# Mutating a minibinder against the acyl carrier protein AcpP

The starting design is an 81-residue minibinder that lays two helices across an acidic, largely helical face of AcpP, the bacterial protein that carries growing fatty acid chains.

Target sequence: MSDTAERVKKIVIEHLGVDADKVTEQASFIDDLGADSLDTVELVMAFEEEFGVEIPDDAAETILTVGDAVKYIDKASA

Starting binder sequence: SNLSEGEKRRYRAIIDRERERASRPMKKRLAVIMRKQAEARARGKGGADQAELAELNAQEMALVKEAMAIFRRLLDMRRAL

Here is the predicted structure of the unmutated complex.
Amino acid sequence: MSDTAERVKKIVIEHLGVDADKVTEQASFIDDLGADSLDTVELVMAFEEEFGVEIPDDAAETILTVGDAVKYIDKASA
Amino acid sequence: SNLSEGEKRRYRAIIDRERERASRPMKKRLAVIMRKQAEARARGKGGADQAELAELNAQEMALVKEAMAIFRRLLDMRRAL
């Protein structure tokens, strides 16, 4: 598991209070992890701060799964 | 920034507390919207229910946009430390 993926999963677990076993790269924040639409806003901004990246609101709308977050962050960090 | 690490930590804590304070009432408003959405869906797809769902969806989008604006401002303040 990459450093980005590990740090994303930790944030997700902390913010949503879900079991680590549920936080797979395919897991949907809303459909699989119980997030509501405000949770996703908070998560995206937590990712921005943890990784020092910018995630504009239109890009944030495309981040629906844990894997989406990891891919975006890796690309934005490169 | 000219702030010490202790001062930065203190200001981050203040900003985080303000975000939690702003988030709490928005979460309550979202819960009401979601309950009404669920109730309208359970009644079926009559014209009045479709109009109600469209209005409730717009209220949810407006709430999300409000949250984005508030949380973005707080994050920008936090990053400036």
């Amino acid at each position: 598991m990459s450093d980005t993926a590990e740090r994303v999963k930790k944030i997700v677990i902390e913010h949503l209070g879900v079991d680590a076993d549920k936080v797979t790269e395919q897991a949907s924040f809303i459909d699989d992890l119980g997030a509501d639409s405000l949770d996703t806003v908070e998560l995206v901004m937590a990712f921005e701060e943890e990784f020092g990246v910018e995630i504009p609101d239109d890009a944030a709308e495309t981040i629906l799964t844990v894997g989406d977050a990891v891919k975006y962050i890796d690309k934005a960090s490169a | 920034s000219n702030l010490s690490e202790g001062e930065k930590r203190r200001y981050r804590a203040i900003i985080d507390r303000e975000r939690e304070r702003a988030s709490r009432p928005m979460k309550k408003r979202l819960a009401v919207i979601m309950r009404k959405q669920a109730e309208a869906r359970a009644r079926g797809k009559g014209g009045a229910d479709q109009a109600e769902l469209a209005e409730l969806n717009a209220q949810e989008m407006a709430l999300v946009k409000e949250a984005m604006a508030i949380f973005r401002r707080l994050l920008d303040m936090r990053r400036a430390l």

On the binder's first helix, Ser23 hydrogen-bonds to target Glu42, Lys27 forms salt bridges with target Asp36 and Asp39, and Leu30 rests against target Asp36 and Leu38. On its second helix, Met68, Phe71 and Leu75 cover a nonpolar patch around target Val41 and Met45. Nearby, binder Arg72 pairs with target Glu48 and Asp57 and hydrogen-bonds to the backbone of target Ile55.

All structures and binding outcomes here are computational estimates, and none has been measured. Residues belong to the binder unless marked as the target's.

## p.Ser23Arg and p.Met68Phe

With p.Ser23Arg and p.Met68Phe present, the binder's hold is predicted to tighten. Arg23 turns the hydrogen bond to target Glu42 into a salt bridge. Phe68 keeps methionine's contacts with target Val41 and Asp57 and also reaches target Ala60, while Ala67 settles against target Val41. Charge pairing and fuller packing may both help, but their shares cannot be separated. Both mutations are carried forward.

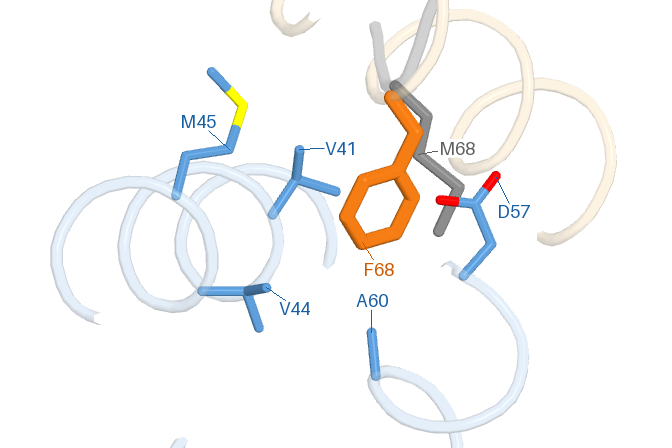
Close-up of p.Met68Phe, with the old side chain gray, the new one orange, and target Val41, Val44, Met45, Asp57 and Ala60 blue. The close-ups each come from a single predicted structure, whose polar contacts are dashed; the description keeps to bonds found in a majority of the models.

## p.Leu30Met and p.Ala67Val

The variant with p.Leu30Met and p.Ala67Val is modelled as strongly affinity-lowering. Met30 touches target Asp36 and Leu38 just as leucine does, while position 67 shifts from target Val41 to target Leu38. Branched valine may fit poorly here, although either mutation could be responsible. Neither is kept.

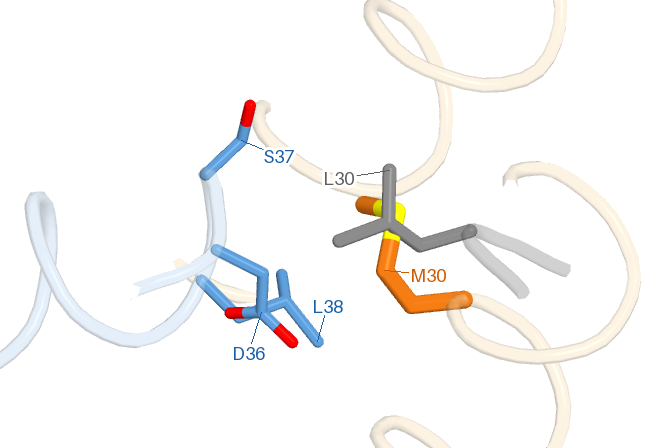
Close-up of p.Leu30Met with target Asp36, Ser37 and Leu38.

## p.Phe68Leu

The p.Phe68Leu variant is predicted to bind far less tightly than the best design so far. Leucine still meets target Val41 but loses target Asp57 and Ala60, and Ala67 slips off target Val41. The smaller side chain apparently cannot span the surface that the ring covers, so Phe68 stays.

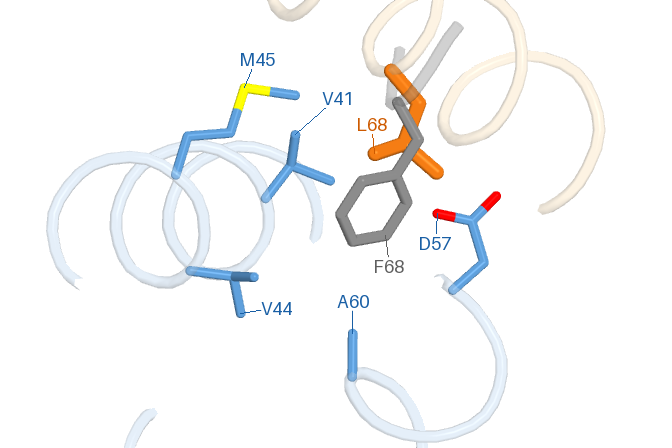
Close-up of p.Phe68Leu with target Val41, Asp57 and Ala60.

## p.Ala67Leu and p.Phe68Ile

Together, p.Ala67Leu and p.Phe68Ile render the binder much weaker in the prediction. Both original residues touch target Val41, but the variant cannot be placed reliably on AcpP, so its contacts offer no explanation. The pair is dropped.

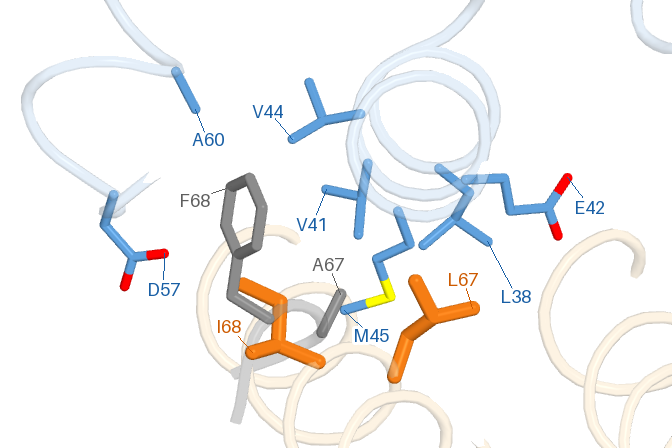
Close-up of p.Ala67Leu and p.Phe68Ile with target Leu38, Val41, Met45 and Asp57.

## p.Arg72His and p.Leu75His

Combining p.Arg72His and p.Leu75His is expected to weaken binding. His72 touches target Met45 and hydrogen-bonds to target Glu48, but gives up arginine's salt bridges and backbone bond. Position 75 moves from target Met45 to target Glu49. Histidine, short and mostly neutral, is probably a poor stand-in for arginine among these acids. Neither mutation is retained.

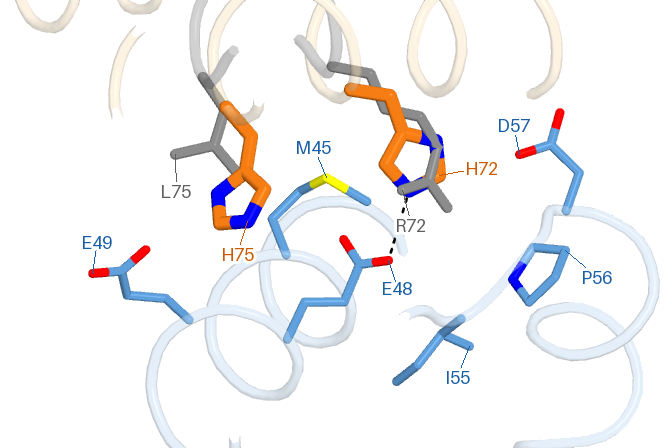
Close-up of p.Arg72His and p.Leu75His with target Met45, Glu48, Glu49 and Asp57.

## p.Lys27Asn

With p.Lys27Asn in place, the modelled hold loosens. Lysine bridges to target Asp36 and Asp39 and lies along target Leu38, whereas asparagine only grazes that leucine. Losing both charge and reach is the likely cost, and Lys27 remains.

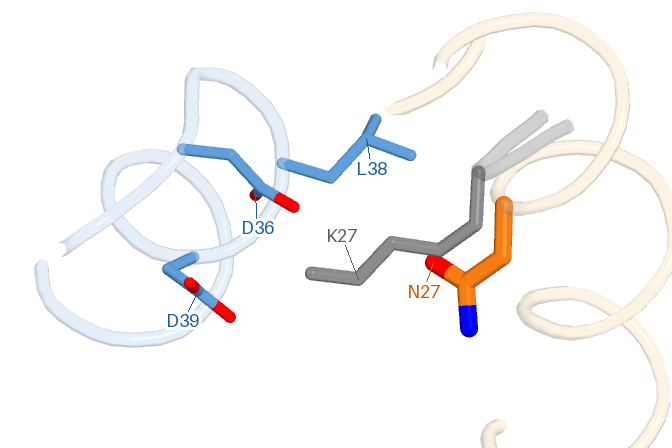
Close-up of p.Lys27Asn with target Asp36, Leu38 and Asp39.

## p.Met26Phe

Variant p.Met26Phe is computed to be affinity-lowering. The ring presses on target Leu38, which methionine hardly reaches, and Phe68 gains target Met45, but Ala67 loses target Val41. Added bulk may shift how the helices sit, so a new contact need not be a net gain. Met26 stays.

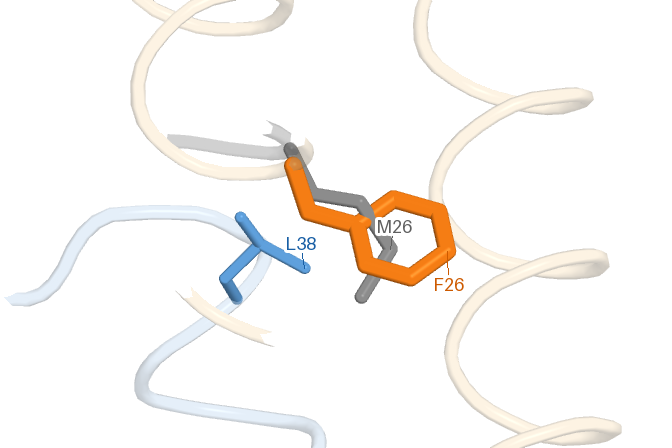
Close-up of p.Met26Phe with target Leu38.

## p.Val64Leu and p.Phe68Tyr

The variant carrying p.Val64Leu and p.Phe68Tyr is predicted to bind less tightly than the best design so far. Leu64 replaces valine's glancing contacts with packing against target Ser37, Leu38 and Val41. Tyr68 keeps target Val41 but trades target Asp57 and Ala60 for target Met45, and Arg72 loses its backbone bond. The larger pair may displace the second helix, and it is discarded.

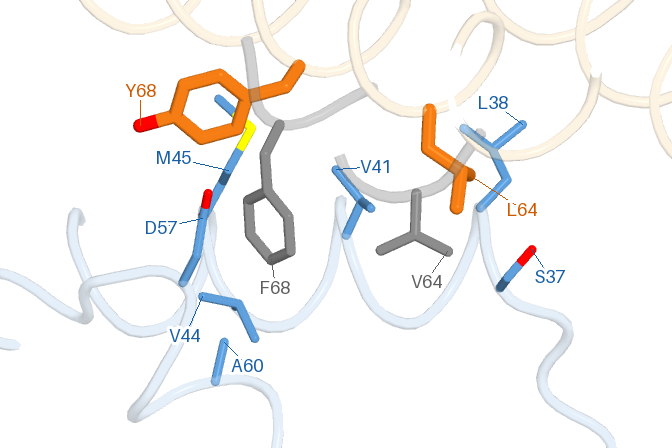
Close-up of p.Val64Leu and p.Phe68Tyr with target Ser37, Leu38, Val41, Met45 and Asp57.

## p.Lys27Met and p.Phe71Ile

Introducing p.Lys27Met and p.Phe71Ile makes predicted binding much weaker. Met27 still lies on target Leu38 but cannot form lysine's salt bridges. Ile71 keeps target Met45 and loses target Glu42. Arg23 picks up a salt bridge to target Asp39, apparently too little to compensate. Both mutations are left behind.

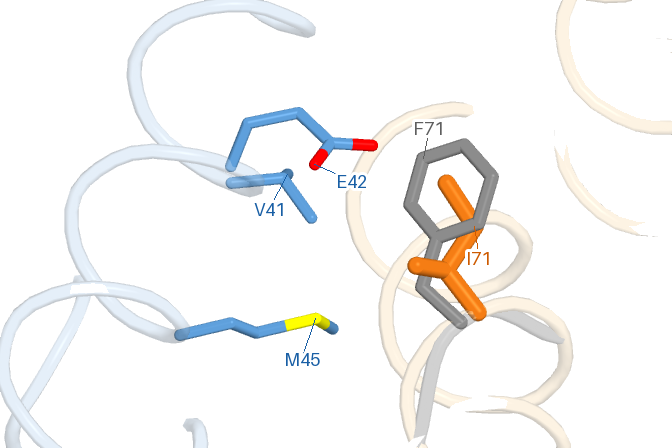
Close-up of p.Phe71Ile with target Val41, Glu42 and Met45.

## p.Arg72Leu

The mutation p.Arg72Leu is expected to weaken binding greatly. Leucine rests on target Met45, but the links to target Glu48, Asp57 and the Ile55 backbone all disappear. As a lone mutation, it suggests that nonpolar packing cannot replace this polar network. Arg72 is retained.

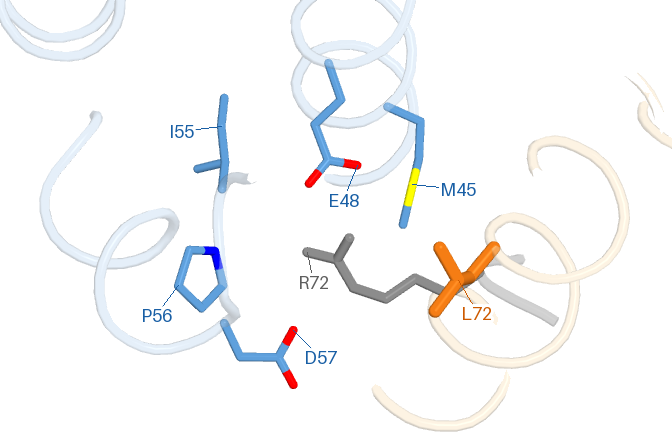
Close-up of p.Arg72Leu with target Met45, Glu48, Ile55 and Asp57.

## p.Lys65Arg and p.Ala67Glu

When p.Lys65Arg and p.Ala67Glu are present, the computed hold loosens. Arg65, like lysine, only skims the target near its Glu61. Glu67 keeps target Val41 and adds target Leu38, but brings a negative charge close to target Glu42. Repulsion is a plausible cause, and neither mutation goes forward.

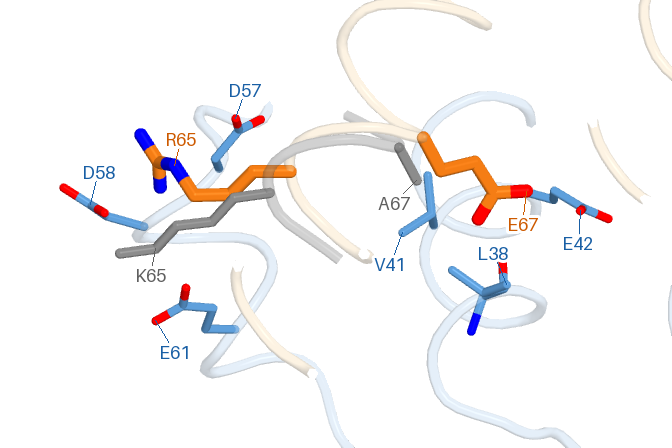
Close-up of p.Lys65Arg and p.Ala67Glu with target Leu38, Val41, Glu42, Asp57 and Glu61.

## p.Ala67Ile and p.Arg72Asn

The variant with p.Ala67Ile and p.Arg72Asn is modelled as sharply affinity-lowering. No dependable arrangement of the complex emerges, so the new contacts are unknown. Removing arginine's salt bridges could be enough, as p.Arg72Leu suggests, which leaves isoleucine's part unclear. The pair is set aside.

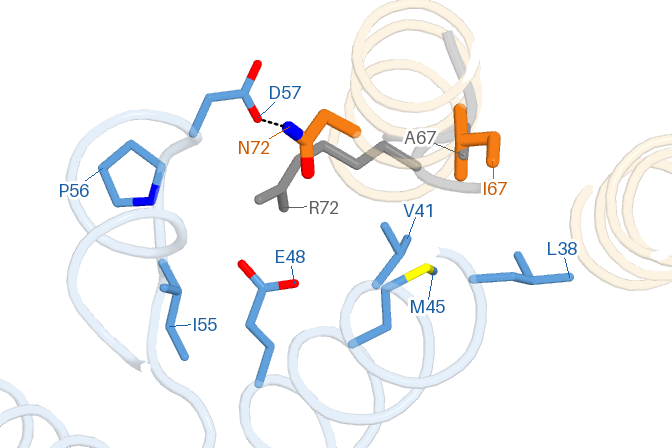
Close-up of p.Ala67Ile and p.Arg72Asn with target Val41, Met45, Glu48 and Asp57.

## p.Glu18Ile and p.Met26Phe

The variant combining p.Glu18Ile and p.Met26Phe is predicted to bind far less tightly than the best design so far. Phe26 again meets target Leu38 while Ala67 loses target Val41. The drop exceeds that of p.Met26Phe alone, yet neither residue at position 18 touches AcpP consistently, so the contacts do not explain the difference. Neither mutation is kept.

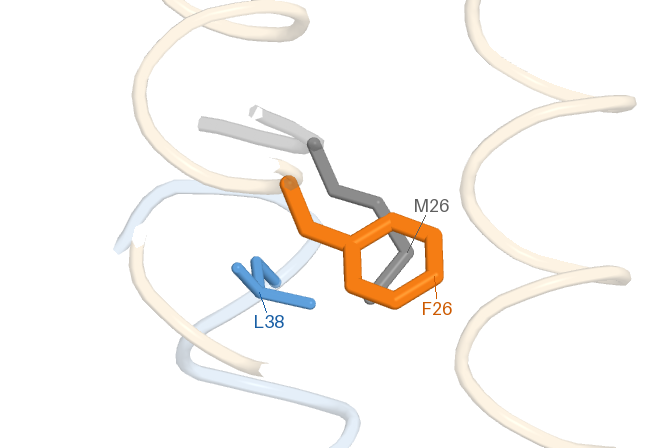
Close-up of p.Met26Phe beside target Leu38.

## p.Phe71Tyr

On its own, p.Phe71Tyr makes predicted binding stronger. Tyrosine preserves the ring's contacts with target Glu42 and Met45, adds target Val41 and hydrogen-bonds to target Glu42. Elsewhere, Arg23 gains a salt bridge to target Asp39. A ring tipped with a hydroxyl seems well suited to this border between nonpolar and acidic surface. Tyr71 is carried forward.

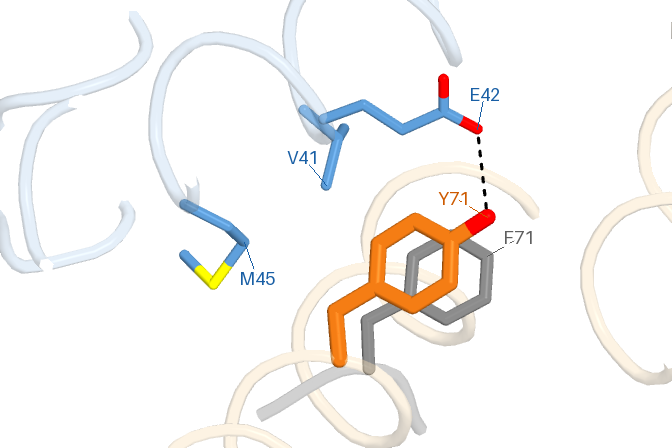
Close-up of p.Phe71Tyr with target Val41, Glu42 and Met45.

## p.Lys27Arg and p.Tyr71Leu

Pairing p.Lys27Arg with p.Tyr71Leu is expected to weaken binding. Arg27 reproduces lysine's contacts with target Asp36, Leu38 and Asp39. Leu71 keeps only target Met45 and loses the hydrogen bond. The missing ring and hydroxyl are the likelier cause, though the mutations are not tested separately. Lys27 and Tyr71 stay.

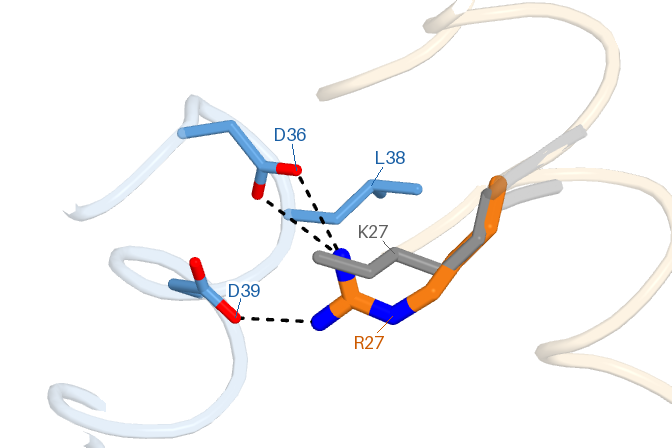
Close-up of p.Lys27Arg with target Asp36, Leu38 and Asp39.

## p.Leu75Arg and p.Asp76Arg

With p.Leu75Arg and p.Asp76Arg present, the hold is predicted to tighten. Leu75 sits against target Glu48 and Glu49, whereas Arg75 forms a salt bridge with target Glu48 and lies along target Met45. Meanwhile, Arg78 loses its bridge to target Glu49. Position 76 makes no lasting contact before or after, although reversing its charge may add attraction to the acidic target. Both mutations are kept.

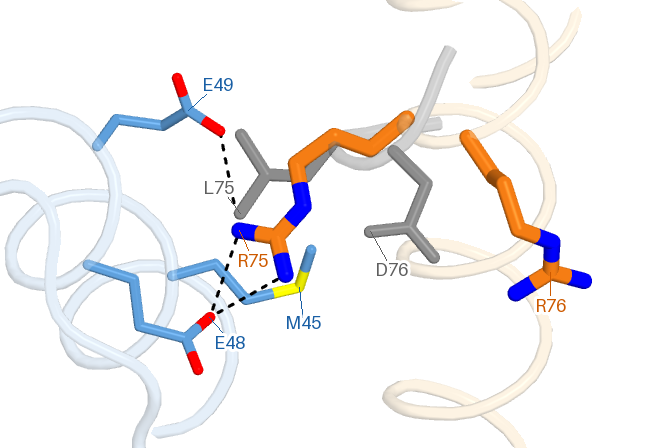
Close-up of p.Leu75Arg and p.Asp76Arg with target Met45, Glu48 and Glu49.

## The design with p.Ser23Arg, p.Met68Phe, p.Phe71Tyr, p.Leu75Arg and p.Asp76Arg

The best design overall carries these five mutations. Its interface is modelled with confidence, and it is predicted to bind far better than the starting design.

Final binder sequence: SNLSEGEKRRYRAIIDRERERARRPMKKRLAVIMRKQAEARARGKGGADQAELAELNAQEMALVKEAFAIYRRLRRMRRAL

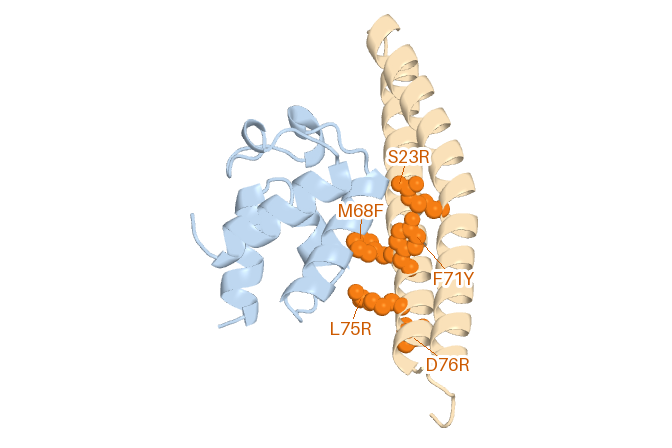
The whole final complex, with the target pale blue, the binder pale orange, and side chains that differ from the start as orange spheres.

## What AcpP wants from a binder

The predictions favor aromatic packing bordered by long, positively charged side chains. Over target Val41 and Met45, they prefer phenylalanine at binder position 68, which extends to target Ala60, and tyrosine at 71, which also hydrogen-bonds to target Glu42.

Around that core, they favor Lys27 facing target Asp36 and Asp39, and Arg72 linking target Glu48, Asp57 and the Ile55 backbone. Arg23 opposite target Glu42 and Arg75 opposite target Glu48 fit the same pattern, although each arrives with a second mutation.

The predictions argue against removing the charge at 27 or 72, replacing the rings at 68 or 71 with branched aliphatic side chains, and putting phenylalanine at 26. Alanine is the safest choice at 67: every larger replacement, including an acid near target Glu42, belongs to a variant with weaker predicted binding, though none is tested alone.